# A nanobody against a carboxypeptidase regulatory-like domain

This site asks a binder to cover a largely polar surface of strands and loops, with charges of both signs and scattered hydrophobic side chains. Polar groups give up water when they are buried, so the chemical problem is to supply them with new partners while still fitting closely. The target is a carboxypeptidase regulatory-like domain-containing protein from Pirellulales, and the binder is a nanobody (VHH) of 114 residues.

Target sequence: MFAYQLRSSLLLAILACCLLGCGDGRPTRVPISGKITVDGQPLKFGVIVFKPATGRASSGRLDADGRYVLSTYDRGDGAIAGDYTVTISGNEQLSETSHRWHAPKKYSDPTASGLTATVESPRDDLNFELTWDGGKPFVEKF

Starting nanobody: QVQLVESGGGLVQAGGSLRLSCAASGSISSYSAMGWYRQAPGKQRELVAAITSSGKTKYADSVKGRFTLSRDNAKNTVYLQMNSLKPEDTAVYYCNVNRSGSYWGQGTQVTVSS

Here is the predicted structure of the unmutated complex.
Amino acid sequence: MFAYQLRSSLLLAILACCLLGCGDGRPTRVPISGKITVDGQPLKFGVIVFKPATGRASSGRLDADGRYVLSTYDRGDGAIAGDYTVTISGNEQLSETSHRWHAPKKYSDPTASGLTATVESPRDDLNFELTWDGGKPFVEKF
Amino acid sequence: QVQLVESGGGLVQAGGSLRLSCAASGSISSYSAMGWYRQAPGKQRELVAAITSSGKTKYADSVKGRFTLSRDNAKNTVYLQMNSLKPEDTAVYYCNVNRSGSYWGQGTQVTVSS
Repeated sequence: MFAYQLRSSLLLAILACCLLGCGDGRPTRVPISGKITVDGQPLKFGVIVFKPATGRASSGRLDADGRYVLSTYDRGDGAIAGDYTVTISGNEQLSETSHRWHAPKKYSDPTASGLTATVESPRDDLNFELTWDGGKPFVEKF
Repeated sequence: QVQLVESGGGLVQAGGSLRLSCAASGSISSYSAMGWYRQAPGKQRELVAAITSSGKTKYADSVKGRFTLSRDNAKNTVYLQMNSLKPEDTAVYYCNVNRSGSYWGQGTQVTVSS
């Protein structure tokens, strides 16, 4: 009887330990994706970064359609709910020492981008419409 | 997905030294350049130093001879040794990784008192 109860208590303790350890320790992420354009054309190169005031940033690479999917811890898991400064670096690496900008550089600077976002619920339409404001694509060397 | 973590900033007297470090988590390509930019209040962000994976370096003229950038490719980490610091070096220092897009750190404050 006592040995039987000890075996049952051990199984419950093992199950409780597994339940407590599974998936714990990471904040909930909200799935986030969208499209980026420059003067109405898809931005097909670079990365978007969602930078919180504190903590871990979220990012996504631009694909051939100008779409991004945010990742924080795991590929495509989205972002933690909150407010973000957003940067979009629309550059294409051409060599170790040169790259082409397909969007204004100002959007890549966290203090000058002027872009923000609030993450509250899942979205696939968190889009950004950038402008050259009279500029054009250019190559920058190291 | 790349995350950048800076450390080593702080308050130092003019003529002193600091060492900044930046570790990149996640995969970065052999084409990546890593380095440091800085921004003082009311000023534009400026390049301080950058280093390619092959070891080519670039320094701003204002820091040549005082700052040394090194890179550990196995750890995806760069180090900025800052010697002979001046009050005009006071700024937020940002780590940067430049690869098909650009990743920035949160910044680390460096304050040089006279």

All structures and outcomes here are computational predictions about the interface, and none is measured. Numbering runs sequentially along each chain, without an antibody scheme. Each variant makes one replacement in the baseline, meaning the best design so far.

## The target's Val47, Phe142 and Arg61

The first variant puts glutamine in place of the binder's Tyr103, a CDR3 residue whose ring rests on the target's Val47. Relative to the baseline, this greatly weakens the predicted association. No reliable bound arrangement emerges, so there are no new contacts to inspect. A flexible, polar amide is probably a poor substitute for a broad ring against valine.

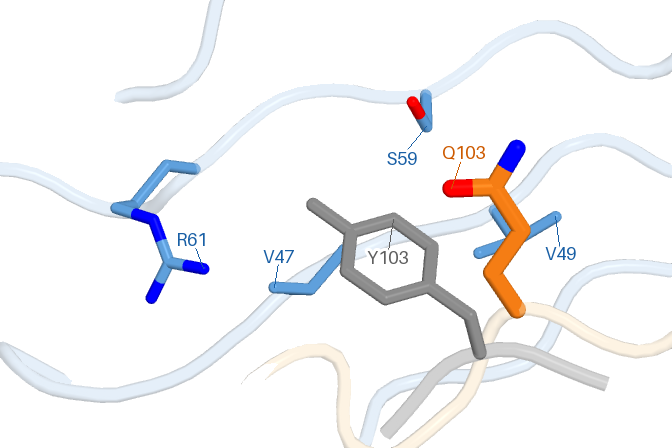
Glutamine in place of Tyr103, with the old side chain in gray, the new one in orange and the target's Val47, Val49, Ser59 and Arg61 in blue. Dashes in these pictures mark polar contacts in a single prediction; a bond that most other predictions lack is treated as absent in the text.

Next comes phenylalanine in place of Lys58 in CDR2. The lysine lies against the target's last residue, Phe142, and hydrogen-bonds to its backbone. The replacement sharply weakens predicted binding, and the model cannot place the binder with confidence. Two rings might seem a natural pair, but phenylalanine lacks both the flexibility and the polar tip of lysine, and either could matter here.

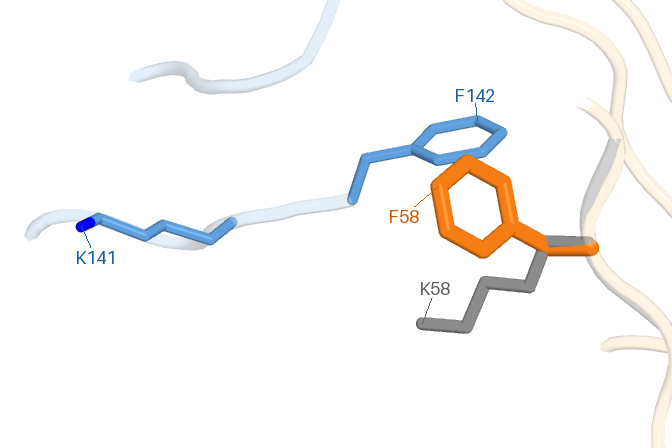
Phenylalanine in place of Lys58 near the target's Lys141 and Phe142, with the variant overlaid on the earlier design's pose.

The binder's Arg99, in CDR3, sits close to another positive charge, the target's Arg61. With glutamate in its place, the binder is expected to outbind the baseline. Glu99 forms a salt bridge with Arg61, and its backbone hydrogen-bonds to the target's Asn91 and His99. Elsewhere, the binder's Tyr31 gains contact with the target's Gln93 and Glu96, while the binder's Gln39 loses its hold on the target's Thr111. Turning repulsion into attraction is the likely source of the gain, and Glu99 joins the baseline.

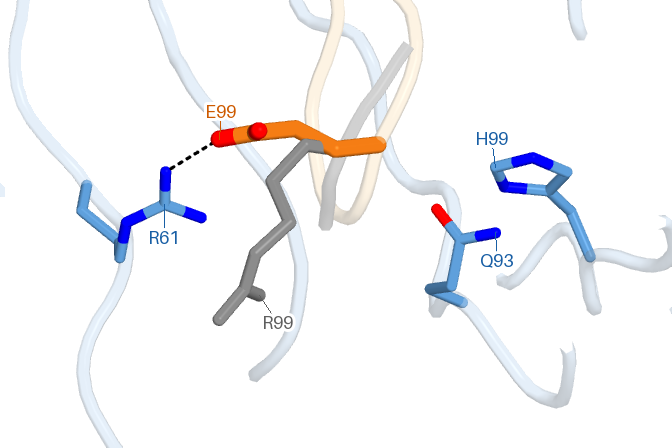
Glutamate in place of Arg99, with the target's Arg61, Gln93 and His99.

## CDR1 and CDR2 around the target's Glu96

In CDR1, phenylalanine goes in place of Tyr31, which lies against the target's Gln93 and Glu96 and bonds to Gln93 through its backbone. As I read the prediction, this is a non-event for binding. Phe31 keeps those contacts and also touches the target's Ser95, while the binder's Gln1 picks up contacts with the target's Ser59 and Ser71. The tyrosine hydroxyl appears to contribute little. The baseline keeps Tyr31.

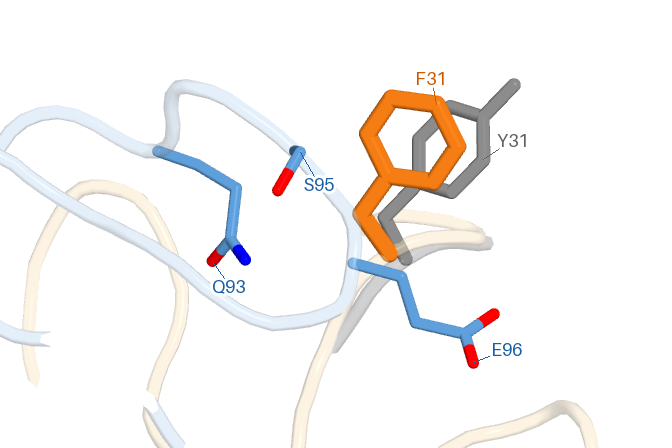
Phenylalanine in place of Tyr31, beside the target's Gln93, Ser95 and Glu96.

The binder's Ser53, in CDR2, only grazes the target's Glu96. With glycine in place of this serine, the modelled interaction is favoured. Gly53 makes equally slight contact, so the contacts do not explain the gain. Glycine allows backbone angles that other residues resist, which may let the loop settle more comfortably. Gly53 is carried forward alongside Glu99.

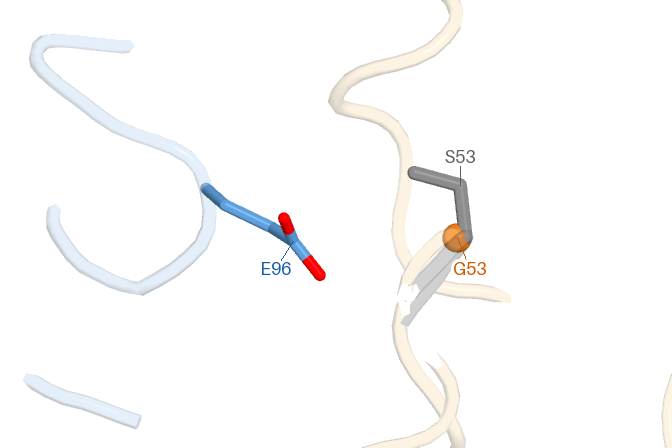
Glycine in place of Ser53, next to the target's Glu96.

Further along CDR2, proline goes in place of Thr57, which just brushes the target's Phe142. Relative to the baseline, the predicted association is much weaker, and no dependable pose is found. So little direct contact is at stake that the cause probably lies in the backbone. Proline restricts rotation and removes an amide hydrogen, which could displace the neighbouring residues that meet Phe142.

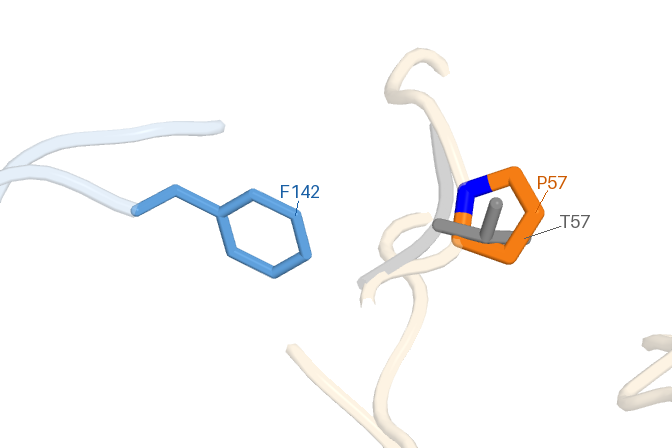
Proline in place of Thr57 near the target's Phe142, with the variant superimposed on the earlier design's pose.

Phenylalanine in place of Tyr31 returns, now on the baseline containing Gly53. Here the tyrosine lies against the target's Gln93, Ser95 and Glu96, with its backbone bonded to Gln93. The replacement leaves predicted binding essentially unchanged. Phe31 reproduces all these contacts, again suggesting that the hydroxyl is dispensable, and Tyr31 stays.

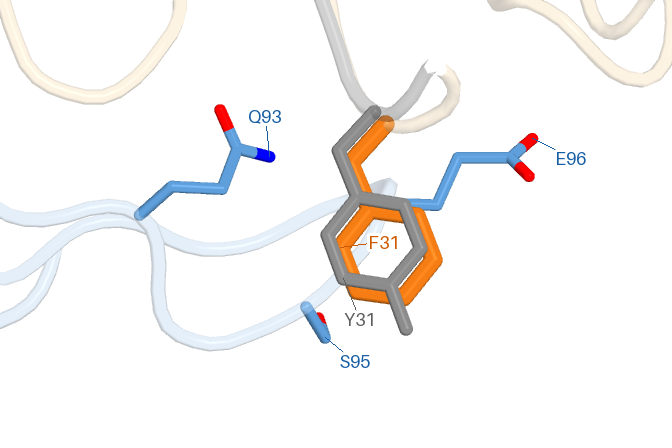
Phenylalanine in place of Tyr31 in the Gly53 design, with the target's Gln93, Ser95 and Glu96.

## Packing against the target's Val47 and Phe142

In the current baseline, the binder's Tyr103 both covers the target's Val47 and hydrogen-bonds to its Arg61. With valine in place of Tyr103, the binder is predicted to fall far short of the baseline. The model reaches no convincing complex. Since polar glutamine and nonpolar valine both fare badly, hydrophobicity alone seems insufficient. The position probably needs the reach and flat face of the ring, perhaps with its hydroxyl.

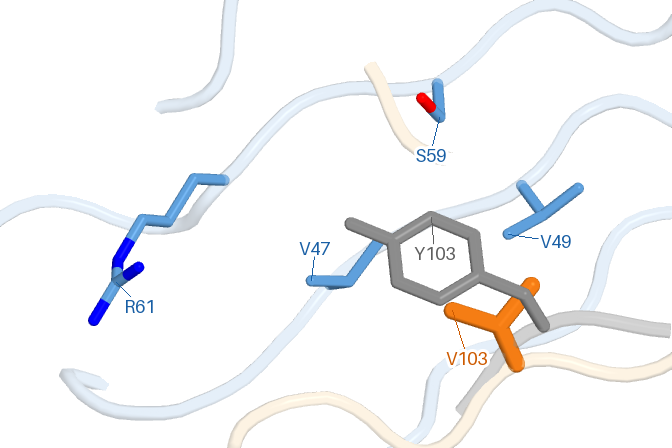
Valine in place of Tyr103, with the target's Val47, Val49, Ser59 and Arg61.

The next variant has tyrosine in place of Thr52 in CDR2. This threonine hydrogen-bonds to the target's Glu96 and fits against both Glu96 and Phe142. I read the result as a large loss for predicted binding, with no trustworthy pose. Tyrosine also has a hydroxyl, but carries it at the far end of a bulky ring that may not fit the space threonine occupies.

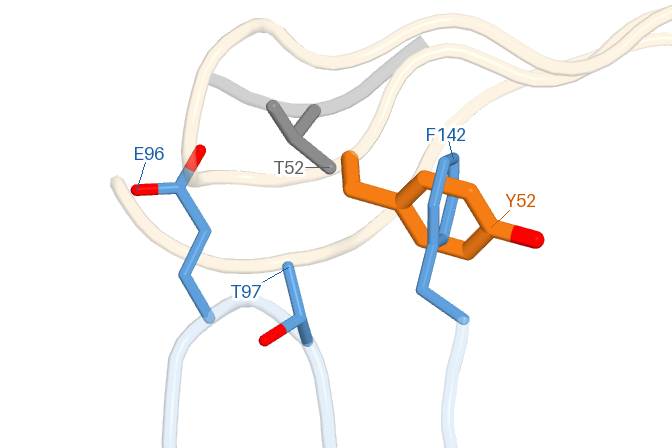
Tyrosine in place of Thr52 among the target's Glu96, Thr97 and Phe142, with the variant overlaid on the earlier design's pose.

The binder's Lys56, also in CDR2, leans on the target's Phe142. With phenylalanine in place of Lys56, the computed interaction is strongly disfavoured. The binder's position becomes uncertain, leaving the cause open. Lysine can lay its carbon chain along a ring while keeping its charge in water, an arrangement that a rigid aromatic side chain may be unable to copy.

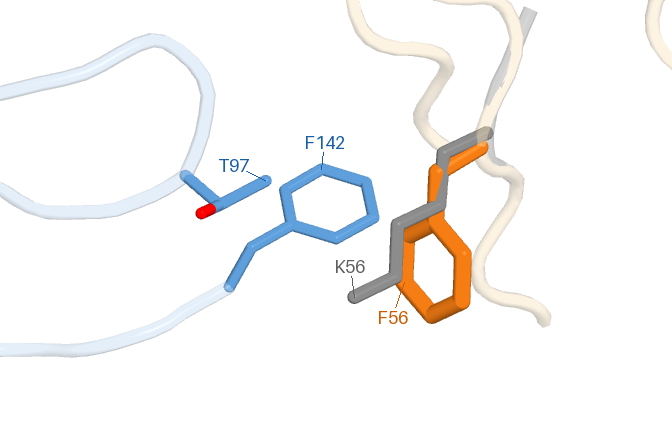
Phenylalanine in place of Lys56 near the target's Thr97 and Phe142, with the variant set onto the earlier design's pose.

## CDR3 along the target's Asn91

Aspartate goes in place of the binder's Gly101, whose backbone hydrogen-bonds to the target's Asn91. Relative to the baseline, this severely weakens the predicted association, and no credible bound structure results. Glycine lets a main chain approach its partner very closely. An added side chain probably obstructs that approach, and burying a charge could add to the cost.

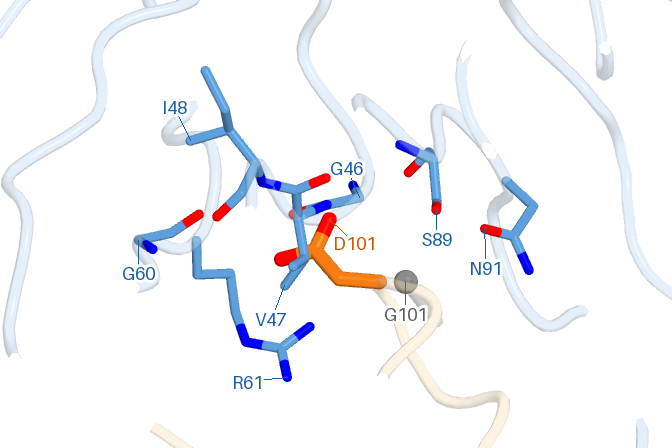
Aspartate in place of Gly101, with the variant overlaid on the earlier design's pose among target residues including Val47, Arg61, Ser89 and Asn91.

The binder's Asn98 also hydrogen-bonds to the target's Asn91. Proline in place of Asn98 greatly weakens modelled binding. Pro98 still bonds to Asn91, using its backbone, but the binder's Glu99 loses its backbone bond to the target's His99, and Tyr31 no longer packs against the target's Gln93. The likely reading is that proline both removes a useful amide and distorts the loop, with effects beyond its own position.

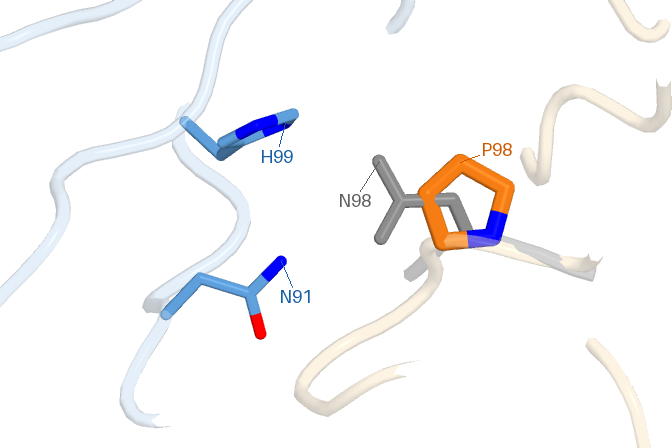
Proline in place of Asn98, with the target's Asn91 and His99.

Another variant puts methionine in place of Gly101, the residue bonded through its backbone to the target's Asn91. With this replacement included, the binder is expected to underperform the baseline by a wide margin. Met101 loses that bond and only skims the target's Ser89 and Ser108. The binder's Asn98 and Glu99 lose bonds to the target's Asn91 and His99 respectively, and its Arg45 leaves the target's Pro110. With a neutral side chain faring badly as well as a charged one, lack of room is the simplest explanation.

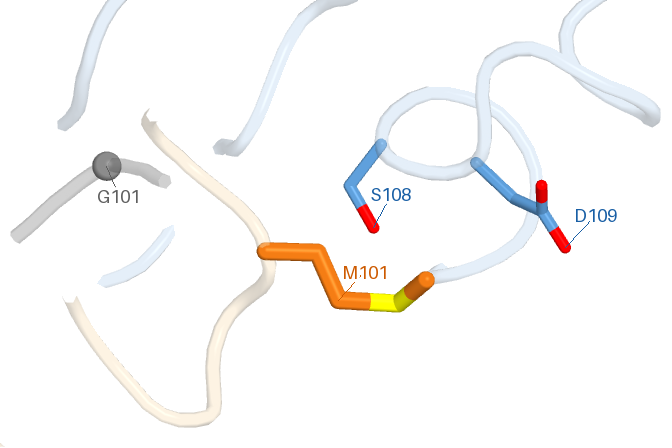
Methionine in place of Gly101 near the target's Ser108 and Asp109, with the old binder overlaid on the new pose.

Next is arginine in place of the binder's Ser100, which bonds to the target's Arg61 through its own backbone and also to the backbone of the target's Gln93. As I see it, this is a major loss for predicted binding. Arg100 presses against Arg61, bringing like charges together, and Glu99 loses its backbone bonds to the target's Asn91 and His99. New hydrogen bonds from the binder's Asn98, Ser102 and Gln106 do not compensate. The variant seems to recreate the repulsion that Glu99 relieved, with extra bulk besides.

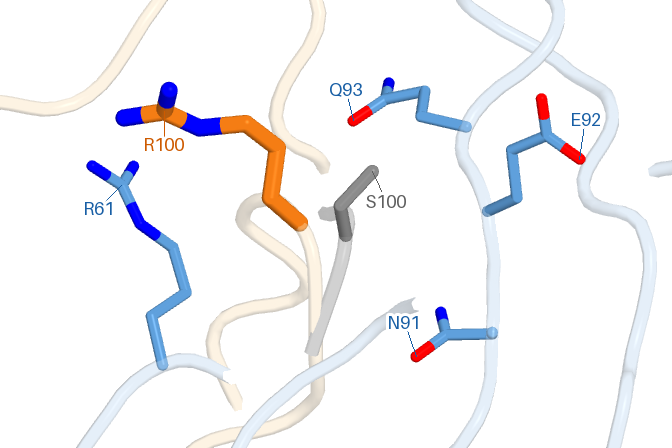
Arginine in place of Ser100, with the target's Arg61, Asn91, Glu92 and Gln93.

## The target's Phe142 and its Gln93 to Glu96 stretch

Back in CDR2, isoleucine goes in place of Lys56, which rests on the target's Phe142. Under this variant, the predicted interaction is heavily disfavoured, and the model settles on no reliable pose. Aromatic and branched hydrophobic side chains both do poorly here, suggesting that lysine's charge or flexibility matters more than added nonpolar surface.

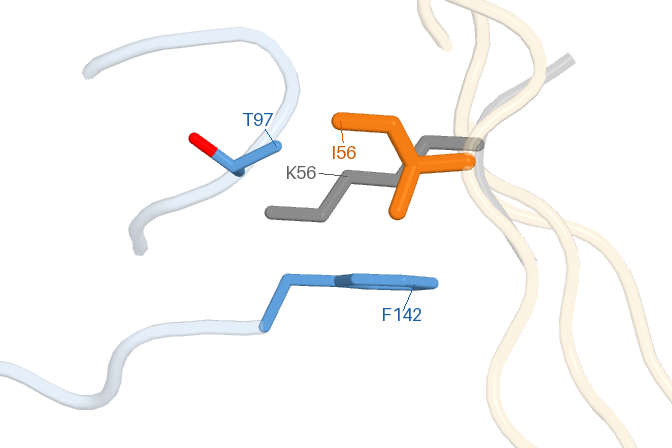
Isoleucine in place of Lys56 near the target's Thr97 and Phe142, with the variant superimposed on the earlier design's pose.

Isoleucine is also tried in place of the binder's Thr52, which bonds to the target's Glu96 and lies against Glu96 and Phe142. Relative to the baseline, this weakens the predicted association, though less severely than tyrosine does. Ile52 keeps the packing but cannot make the hydrogen bond. In the framework, Gly105 gains a bond to the target's Lys51, and Gln106 loses one to the target's Gly55. Together, the variants at position 52 suggest that a compact shape preserves the fit and a well-placed hydroxyl adds to it.

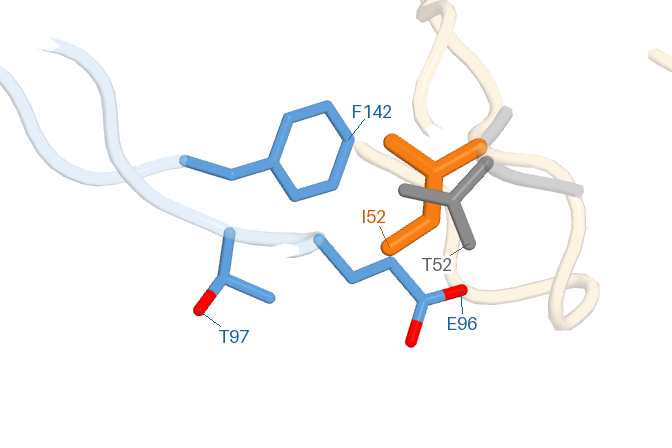
Isoleucine in place of Thr52, with the target's Glu96, Thr97 and Phe142.

In CDR1, arginine goes in place of Tyr31, which covers the target's Gln93, Ser95 and Glu96 and bonds to Gln93 through its backbone. The replacement strengthens predicted binding. Arg31 keeps the contacts with Gln93 and Ser95, gives up packing on Glu96, and adds a hydrogen bond to the backbone of the target's Leu94. The binder's Gly53 gains a backbone bond to Glu96, while its Gln1 stops packing on the target's Ser71. Arginine probably helps by supplying a donor that reaches the target's main chain, which neither ring does. Arg31 is carried forward.

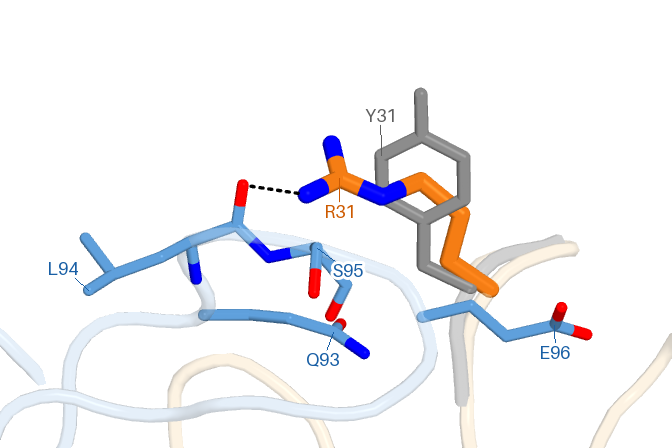
Arginine in place of Tyr31, with the target's Gln93, Leu94, Ser95 and Glu96.

## The assembled interface

The best design combines arginine in place of Tyr31, glycine in place of Ser53 and glutamate in place of Arg99. Its predicted binding is far better than that of the starting nanobody, and its interface is modelled with confidence.

Final nanobody: QVQLVESGGGLVQAGGSLRLSCAASGSISSRSAMGWYRQAPGKQRELVAAITGSGKTKYADSVKGRFTLSRDNAKNTVYLQMNSLKPEDTAVYYCNVNESGSYWGQGTQVTVSS

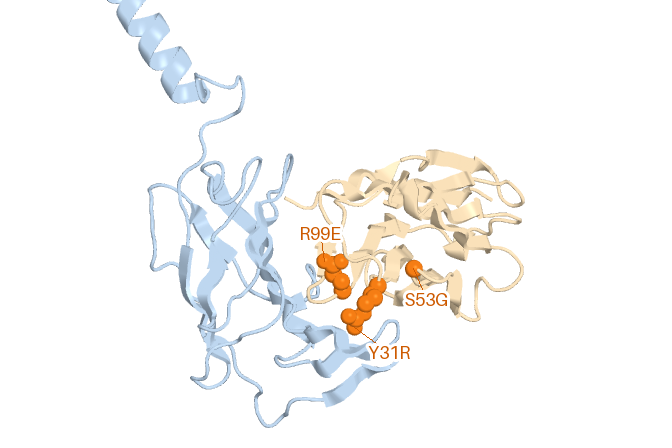
The whole final complex, with the target in pale blue, the binder in pale orange and the side chains that differ from the start as orange spheres.

## What the target wants from a binder

In CDR3, the predictions favour an acidic residue at binder position 99, facing the target's Arg61. They favour keeping Asn98, a small polar Ser100 and an unobstructed Gly101, which bond along the target's Arg61, Asn91 and Gln93. The large ring of Tyr103 covers the target's Val47 and Val49.

In CDR1, they favour arginine at position 31, where a long donor can reach the backbone of the target's Leu94. In CDR2, they favour a compact hydroxyl-bearing residue at 52 and glycine at 53, which join Ser54 in bonding to the target's Glu96, and flexible lysines at 56 and 58 against the target's Phe142. The framework residues Gln1, Gln3, Gln39, Trp104 and Gln106 also meet the target, but no variant tests them.

The predictions argue against positive charge beside the target's Arg61, a side chain at binder position 101, a smaller residue at 103, and proline at 57 or 98. They also argue against adding hydrophobic residues around the target's Phe142, where every such replacement tried lowers predicted binding.